# Mutating an antibody Fv against an acyl carrier protein

Our target is an acyl carrier protein from Streptomycetaceae: MNIKSRLEKIWAAHLECEDDFQSSDFFDCGGTSVTAVHLAADIQEEFGVEIDALEVVTHGDFLLLVNLIAERVAADSEGGH

Our starting Fv, with its heavy chain (HC) and light chain (LC) each numbered sequentially: VH: QVQLVQSGAEVKKPGSSVKVSCKASGGRLRGYPVSWVRQAPGQGLEWMGWIIAVLGKTNYAQKFQGRVIITADESSNTAYMELNSLKSEDTAVYYCAKKGVAYDYEDNTKHRVGFGIWGQGTMVTVSS VL: DIVLTQTPLSLPVSLGDQASISCRSSQSLLDKYGINYLHWYLQKPGQSPKLLIYKASNRFSGVPDRFSGSGSGTDFTLKISRVEAEDLGVYFCSQDLNFDAITFGAGTKLELK

Predicted complex (target, then binder):
Amino acid sequence: MNIKSRLEKIWAAHLECEDDFQSSDFFDCGGTSVTAVHLAADIQEEFGVEIDALEVVTHGDFLLLVNLIAERVAADSEGGH
Amino acid sequence: QVQLVQSGAEVKKPGSSVKVSCKASGGRLRGYPVSWVRQAPGQGLEWMGWIIAVLGKTNYAQKFQGRVIITADESSNTAYMELNSLKSEDTAVYYCAKKGVAYDYEDNTKHRVGFGIWGQGTMVTVSS
Amino acid sequence: DIVLTQTPLSLPVSLGDQASISCRSSQSLLDKYGINYLHWYLQKPGQSPKLLIYKASNRFSGVPDRFSGSGSGTDFTLKISRVEAEDLGVYFCSQDLNFDAITFGAGTKLELK
Repeated sequence: MNIKSRLEKIWAAHLECEDDFQSSDFFDCGGTSVTAVHLAADIQEEFGVEIDALEVVTHGDFLLLVNLIAERVAADSEGGH
Repeated sequence: QVQLVQSGAEVKKPGSSVKVSCKASGGRLRGYPVSWVRQAPGQGLEWMGWIIAVLGKTNYAQKFQGRVIITADESSNTAYMELNSLKSEDTAVYYCAKKGVAYDYEDNTKHRVGFGIWGQGTMVTVSS
Repeated sequence: DIVLTQTPLSLPVSLGDQASISCRSSQSLLDKYGINYLHWYLQKPGQSPKLLIYKASNRFSGVPDRFSGSGSGTDFTLKISRVEAEDLGVYFCSQDLNFDAITFGAGTKLELK
């Protein structure tokens, strides 16, 4: 299961974005500082990476966040000898 | 495509303040930081601070702490930089800048990059 | 603050020459995820800086392939394979490793002999 589909489930659980959410902004989908904290926590649990609420805010575009997660998952894989 | 347009040049006396505006078009400011960077004539670039407009959260370079105030107005999609207690050494071009985004068509992802979007600059001259 | 030292400060060239510019950082710019937070900009006279290379080696959109970046950690290089007139100006490296203490090199002026 790829990062996009896994993040889609988390995104849909916290945000109200009906249409093409892959081009959606976190705040346009009803995101708040509280939502960012919860989204960050779910991402950390799901993917085993370190991402905080501020990084969710500053990567508040679905595809930017996918890329951030992908970079950090890849680094863990290389480091997890 | 986001564009940043800044207010016009200003001539100021020492001890006064200046407030430069930076209006975004082609995209909303939101959670993407807007930075302010200055360049004295014939000199290098100096980062002053950023704001995350949607949060009103700021971060200032230590050199400017206490003299710079960065604000944003989401309704007008505009960021502002105010520099107080002006001195002759504050004569510079002041830029607003945002980190850019590179789209990867192969992976259908976006990458955050360096400062890919710059305003045109605002010359502030401080002279007695 | 992280200090970036560029060499040379002035680089006279003829059109068609290869050019090479160095940027050395006082601290490693490589984060724990293997990303180098070093970027290159060109500023032409009377213009705002323009992003050329991000994260050490990636060309930004619209940047010709004669520009390349390399290096990691503390030592980075920008190369121009064949200098054209439109490439003249001042080149800056910049780092944003920690988000809150962004710094720039002093610049390298690429100018005609």

Every structure here is modelled, and every verdict on binding is predicted from those models rather than measured.

## The CDR loops around the target

We begin with HC G31N, and predicted binding is much weaker. This CDR-H1 glycine just brushes target F27, V57 and T58, and with asparagine the antibody cannot be placed reliably. There may be no room for a side chain, or the loop may need glycine's flexibility. The starting design remains the current lead.

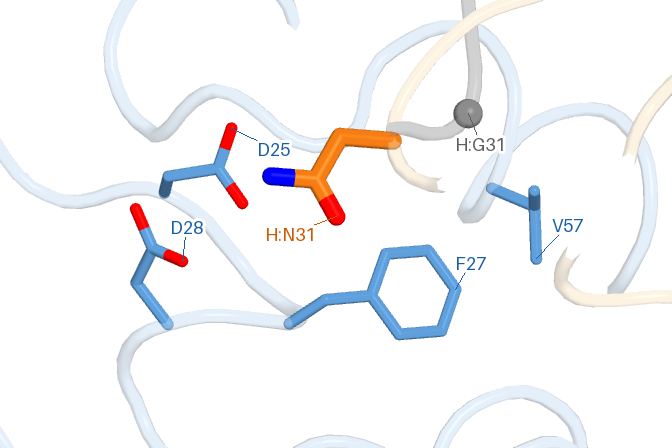
HC G31N, with the old residue in gray, the new side chain in orange, and target D25, F27, D28 and V57 in blue. The close-ups each come from a single predicted structure, whose polar contacts are dashed; the text follows the consensus of the predictions, so the two can differ.

Over in CDR-L1, LC Y33F weakens predicted binding. Either ring lies against target R72 and A75, so the contacts do not explain the difference. Since only a hydroxyl is removed, we might infer that a polar tip suits the neighbourhood of the charged arginine.

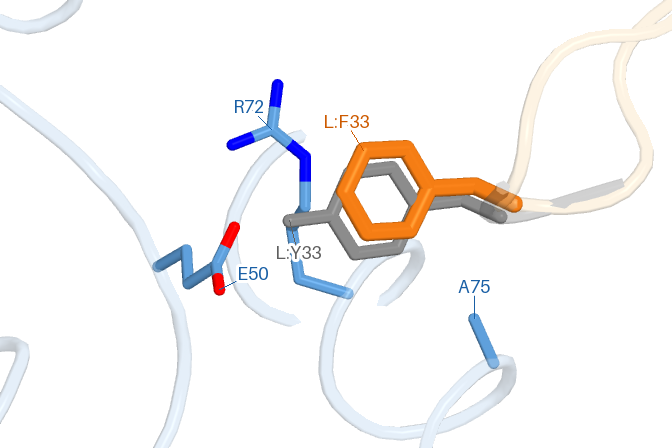
LC Y33F beside target E50, R72 and A75.

Our next step is HC T109Y+K110Y in CDR-H3, for which predicted binding is weaker. HC T109 only grazes the target, but HC K110 rests against target D61, L63 and L64 and forms a salt bridge with the aspartate. Tyrosine cannot supply that charge, although an uncertain pose and two simultaneous mutations leave the cause open.

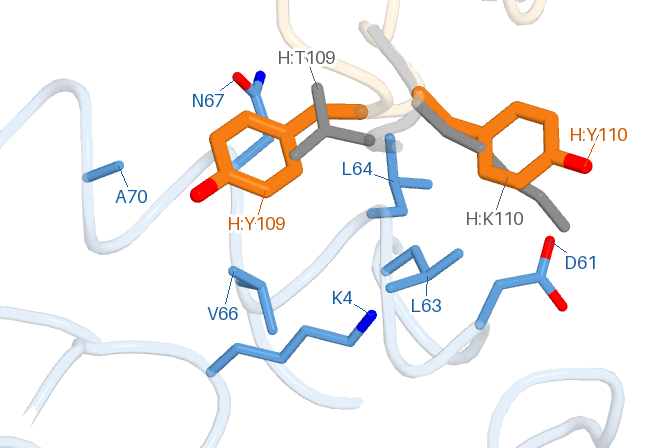
HC T109Y+K110Y among target K4, D61, L63, L64, V66 and N67.

With HC L55Y in CDR-H2, predicted binding also weakens. The leucine makes a hydrophobic contact with target V57, while the tyrosine variant yields no dependable pose. Perhaps a long, rigid ring fits this spot less well.

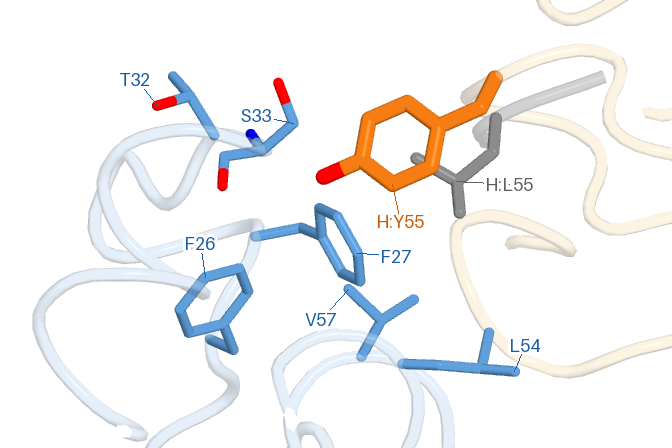
HC L55Y near target F27, S33, L54 and V57.

Next door, HC V54L makes predicted binding much weaker. Valine sits against the ring of target F27, and leucine adds just one carbon. We have no trustworthy model of the new contacts, but the result suggests that space here is tight.

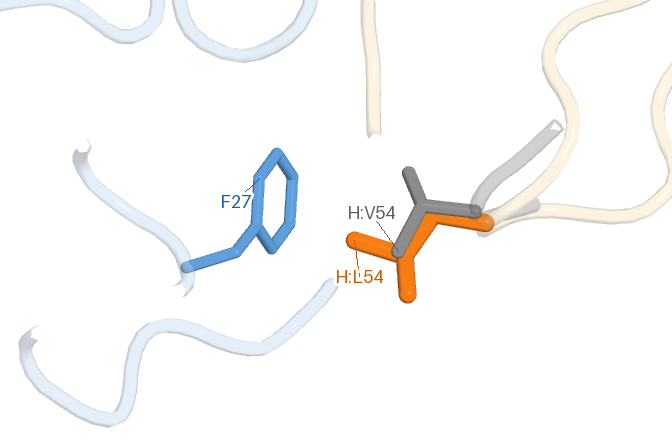
HC V54L next to target F27.

Now we change both chains with HC V101F+LC Y33L, and predicted binding is far weaker. One mutation enlarges the side chain touching target L64, and the other removes the ring lying on target R72 and A75. Either could be responsible, and the variant's placement is too uncertain to tell us more.

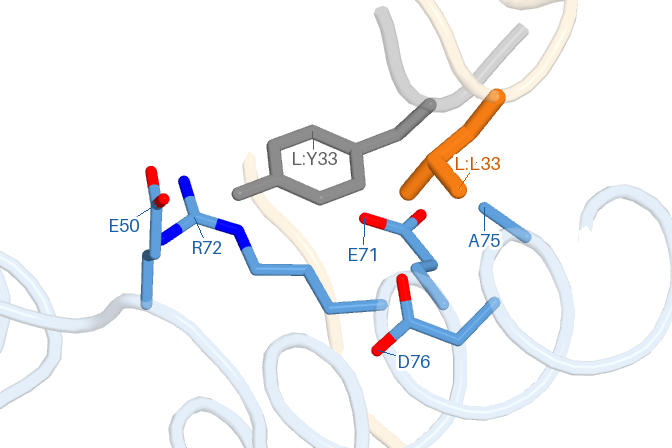
LC Y33L, with the variant laid onto the earlier design's pose, near target E50, E71, R72 and A75.

## CDR-H3 and the neighbouring heavy-chain loops

HC A102V+D107Q gives stronger predicted binding. HC position 102 has no steady target contact before or after, and HC position 107 keeps its backbone hydrogen bond to target K4. The gains lie elsewhere: HC Y32 hydrogen-bonds to target D25, and LC I35 meets target E71. The effect may therefore be indirect, through loop shape. We carry both mutations forward in the current lead.

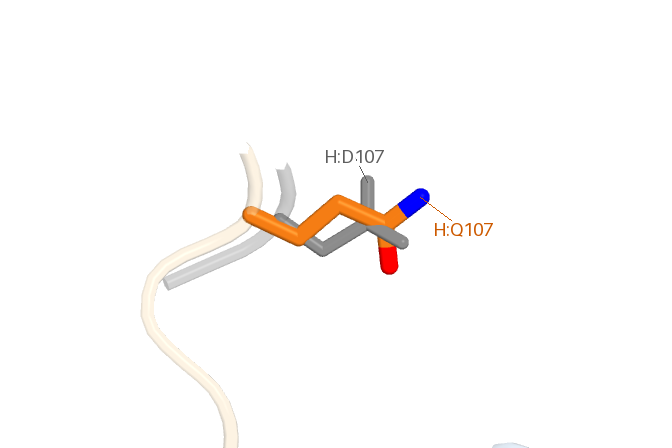
HC D107Q, with no target residue close enough to be drawn.

On that background, HC K110G+H111Y leaves predicted binding much weaker. Glycine removes both the charge that pairs with target D61 and the carbon chain that lies on target L63 and L64. Tyrosine, meanwhile, puts a larger ring where histidine touches target N67. No reliable pose emerges, and we cannot divide the blame.

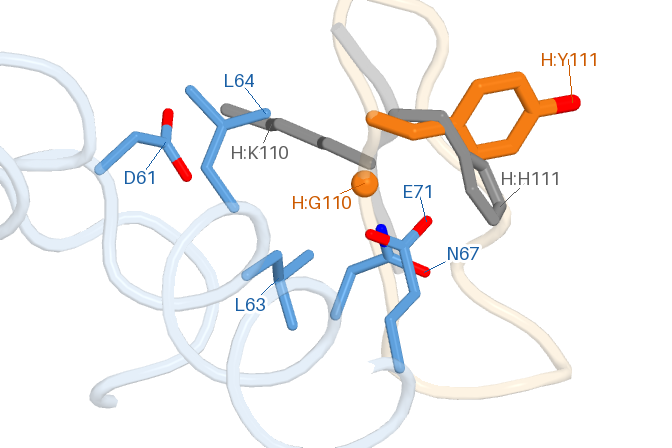
HC K110G+H111Y with target D61, L63, L64, N67 and E71.

For HC Y32L+L55N, the prediction is weaker binding. Leucine at HC position 32 cannot make tyrosine's hydrogen bond to target D25 and only skims target T58. The polar asparagine at HC position 55 hardly reaches target V57. HC R112 gains a hydrogen bond to target T58, which apparently does not make up for these losses.

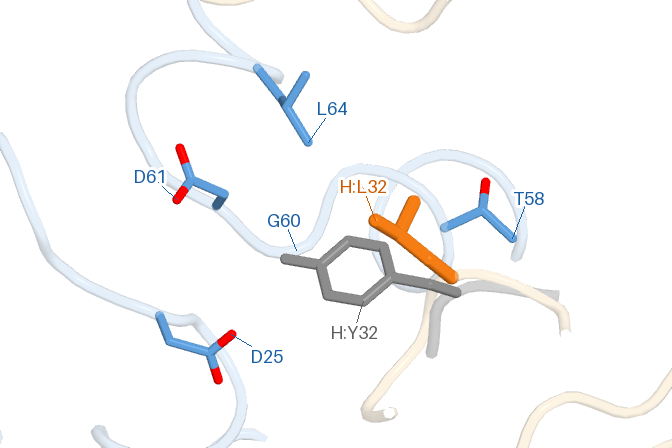
HC Y32L near target D25, T58, D61 and L64.

Back in CDR-H3, HC T109A+H111L is also predicted to bind more weakly. Alanine keeps threonine's contact with target N67, but leucine only grazes target L64 and N67, where histidine rests against that asparagine. HC N108 also loses its backbone hydrogen bond to target K4, so the pair may loosen the loop's fit.

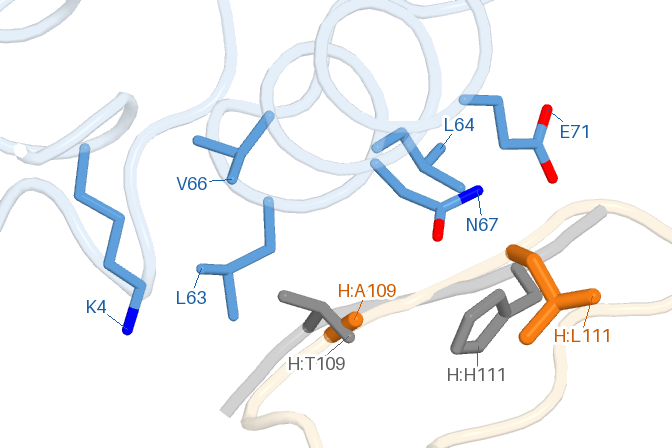
HC T109A+H111L alongside target K4, L64, V66 and N67.

One position along, HC R112L makes predicted binding much stronger. Arginine hydrogen-bonds to the backbone of target T58 and touches target L64. Leucine gives up the bond, keeps the L64 contact and adds target H59, while HC Y32 settles against target T58. A plausible reading is that this site suits a compact hydrophobic group better than a charge that is costly to shield from water. The mutation joins the current lead.

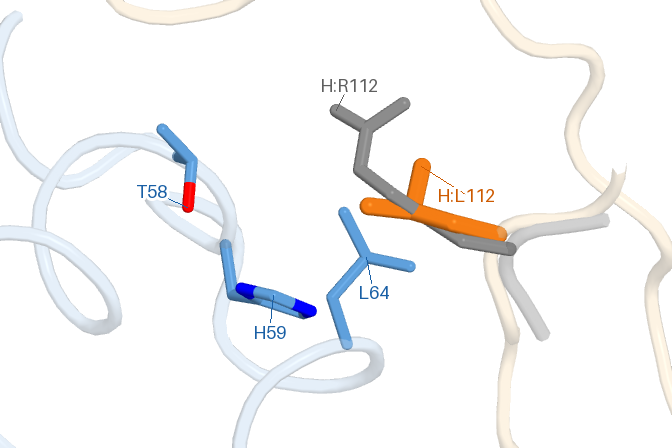
HC R112L with target T58, H59 and L64.

## Around target K4 and the stretch from D61 to N67

Take HC K110L+LC Y33F: predicted binding is weaker. Leucine still touches target L63 and L64 and makes a backbone-to-backbone hydrogen bond with L63, but the salt bridge to target D61 is gone. Hydrogen bonds appear from HC Y32 to the target D61 backbone and from HC H111 to target N67. The phenylalanine stays on target R72 and A75, yet we have seen it weaken the prediction alone, so we cannot pin this result on the lost charge.

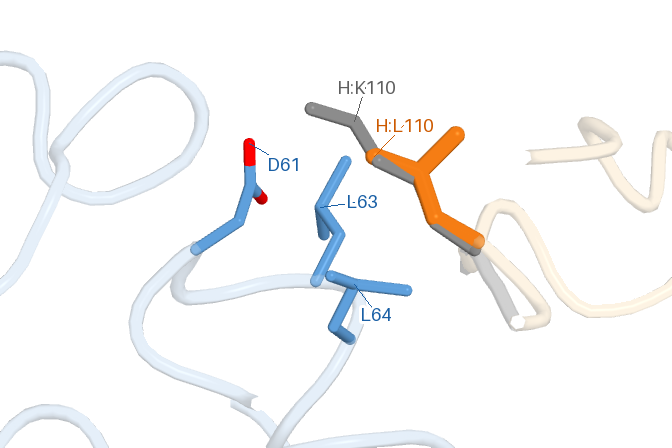
HC K110L beside target D61, L63 and L64.

HC N108D leaves predicted binding about the same. Aspartate keeps the backbone hydrogen bond to target K4 and the hydrogen bond to target Q22, and adds packing and a salt bridge with K4. Why no benefit? Possibly the new charge pair only repays the cost of displacing water. We keep the asparagine.

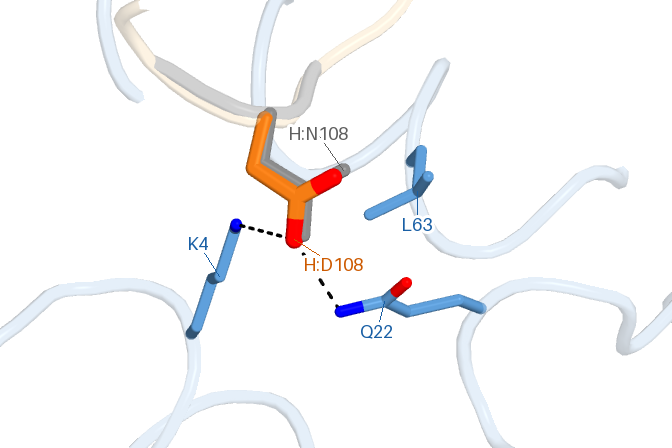
HC N108D near target K4, Q22 and L63.

With HC T109V+V113T, predicted binding strengthens. At HC position 109, a methyl replaces threonine's hydroxyl, and the contact widens from target V66 to both V66 and N67. HC position 113 has no steady contact either way. Hydrogen bonds also form from HC Y32 to the target D61 backbone and from HC H111 to target N67, and HC V101 regains target L64. The loop may be seating better, though we cannot credit either mutation alone. Both enter the current lead.

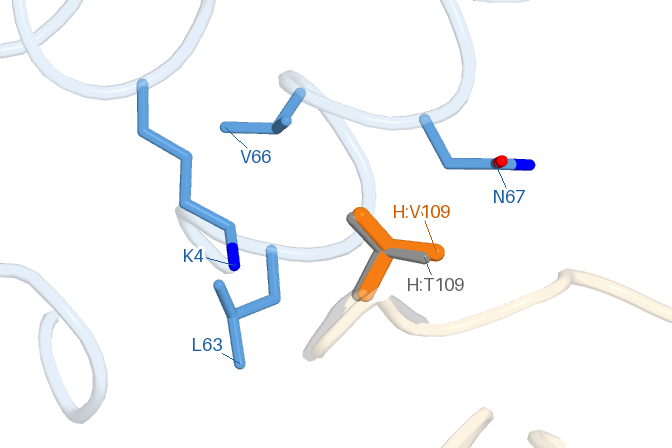
HC T109V among target K4, L63, V66 and N67.

HC K110W, on its own, weakens predicted binding. Tryptophan still covers target L63 and L64, but loses the packing and salt bridge with target D61 and the backbone hydrogen bond with target L63. HC N108 also lets go of its hydrogen bond to target Q22. This step isolates the lysine, and suggests that hydrophobic bulk is no substitute for its slim chain and charged tip.

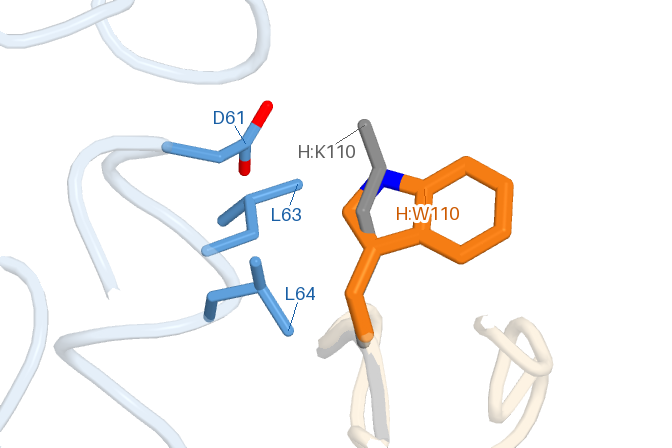
HC K110W with target D61, L63 and L64.

## CDR-H2 and the wider interface

HC I52F+V109Y produces much weaker predicted binding. Locally, both rings gain contacts. Phenylalanine presses on target V57 and T58, which isoleucine only brushes, and tyrosine reaches target K4 and A70 as well as V66 and N67. But HC Y32 loses its bond to the target D61 backbone, HC P33 leaves target T58, and HC K57 leaves target L54. The added bulk seems to push its neighbours out of place.

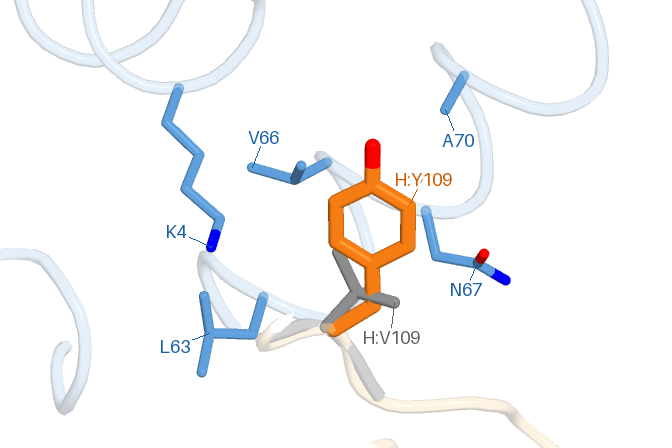
HC V109Y near target K4, V66, N67 and A70.

After HC V54D, predicted binding is essentially unchanged. Aspartate touches target F27 as valine does, and the surroundings trade contacts. HC Y32, I52 and L55 gain packing on target L64, V57 and F27, respectively. In exchange, HC Y32 and Q107 lose hydrogen bonds to target D25 and K4, and HC K57 comes off target L54. Recalling the larger leucine at HC position 54, we might infer that size matters more here than polarity. The valine stays.

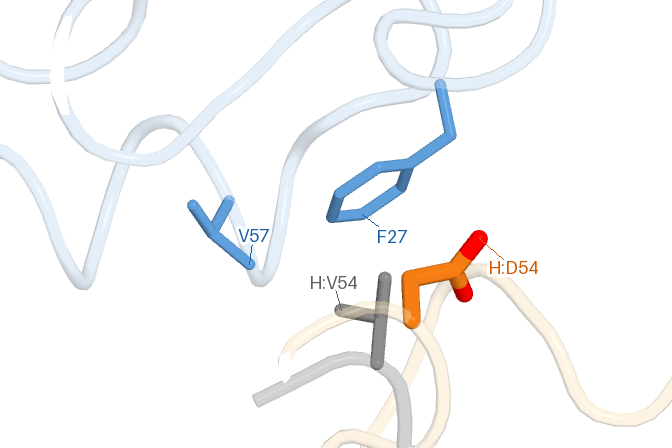
HC V54D beside target F27 and V57.

The step HC K110I+LC Y33W comes out weaker in predicted binding. Isoleucine preserves the contacts with target L63 and L64, including the backbone hydrogen bond, but no longer engages target D61. Tryptophan lies on target R72 and A75 as tyrosine does, and HC V101 loses target L64. The missing salt bridge fits our earlier observations, although the larger light-chain ring may contribute too.

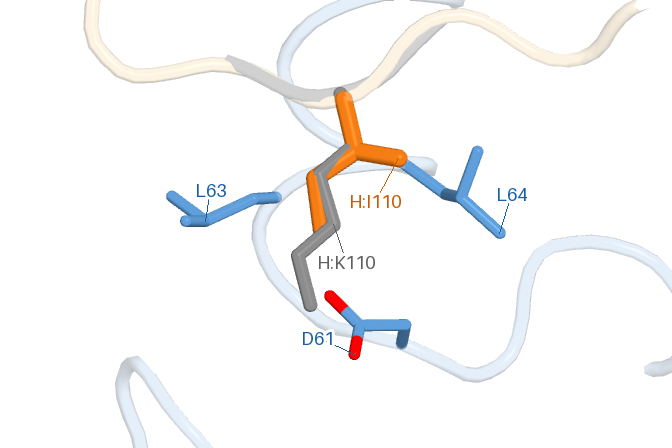
HC K110I next to target D61, L63 and L64.

## The interface as a whole

The best design carries HC A102V+D107Q+T109V+R112L+V113T, all in CDR-H3, and its predicted binding is much stronger than that of the starting Fv.

Here is its sequence: VH: QVQLVQSGAEVKKPGSSVKVSCKASGGRLRGYPVSWVRQAPGQGLEWMGWIIAVLGKTNYAQKFQGRVIITADESSNTAYMELNSLKSEDTAVYYCAKKGVVYDYEQNVKHLTGFGIWGQGTMVTVSS VL: DIVLTQTPLSLPVSLGDQASISCRSSQSLLDKYGINYLHWYLQKPGQSPKLLIYKASNRFSGVPDRFSGSGSGTDFTLKISRVEAEDLGVYFCSQDLNFDAITFGAGTKLELK

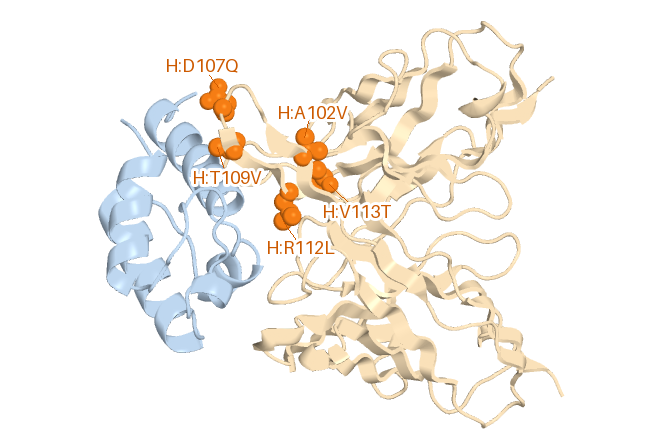
The whole final complex, with the target in pale blue, the binder in pale orange, and the side chains that differ from the start as orange spheres.

So what does this target want? The predictions favor a CDR-H3 that lays modestly sized side chains along target H59 to N67. The clearest case is leucine at HC position 112, against target H59 and L64. They also favor lysine at HC position 110, spanning target L63 and L64 and pairing with target D61; every variant lacking it is predicted to bind more weakly. HC V109 on target V66 and N67, and HC H111 bonded to target N67, belong to the favored arrangement, though these positions are tested only in paired mutations.

Around that core, the predictions favor glycine at HC position 31, a small side chain at HC position 54 against target F27, and leucine at HC position 55 against target V57. They support tyrosine at LC position 33 on target R72 and A75 and, less directly, at HC position 32, where it hydrogen-bonds to target D25 and D61.

What they disfavor most consistently is new aromatic bulk in the heavy-chain loops. Added contacts, even a new salt bridge, need not strengthen predicted binding, so the favored side chain is one that fits its own site while leaving its neighbours' contacts in place.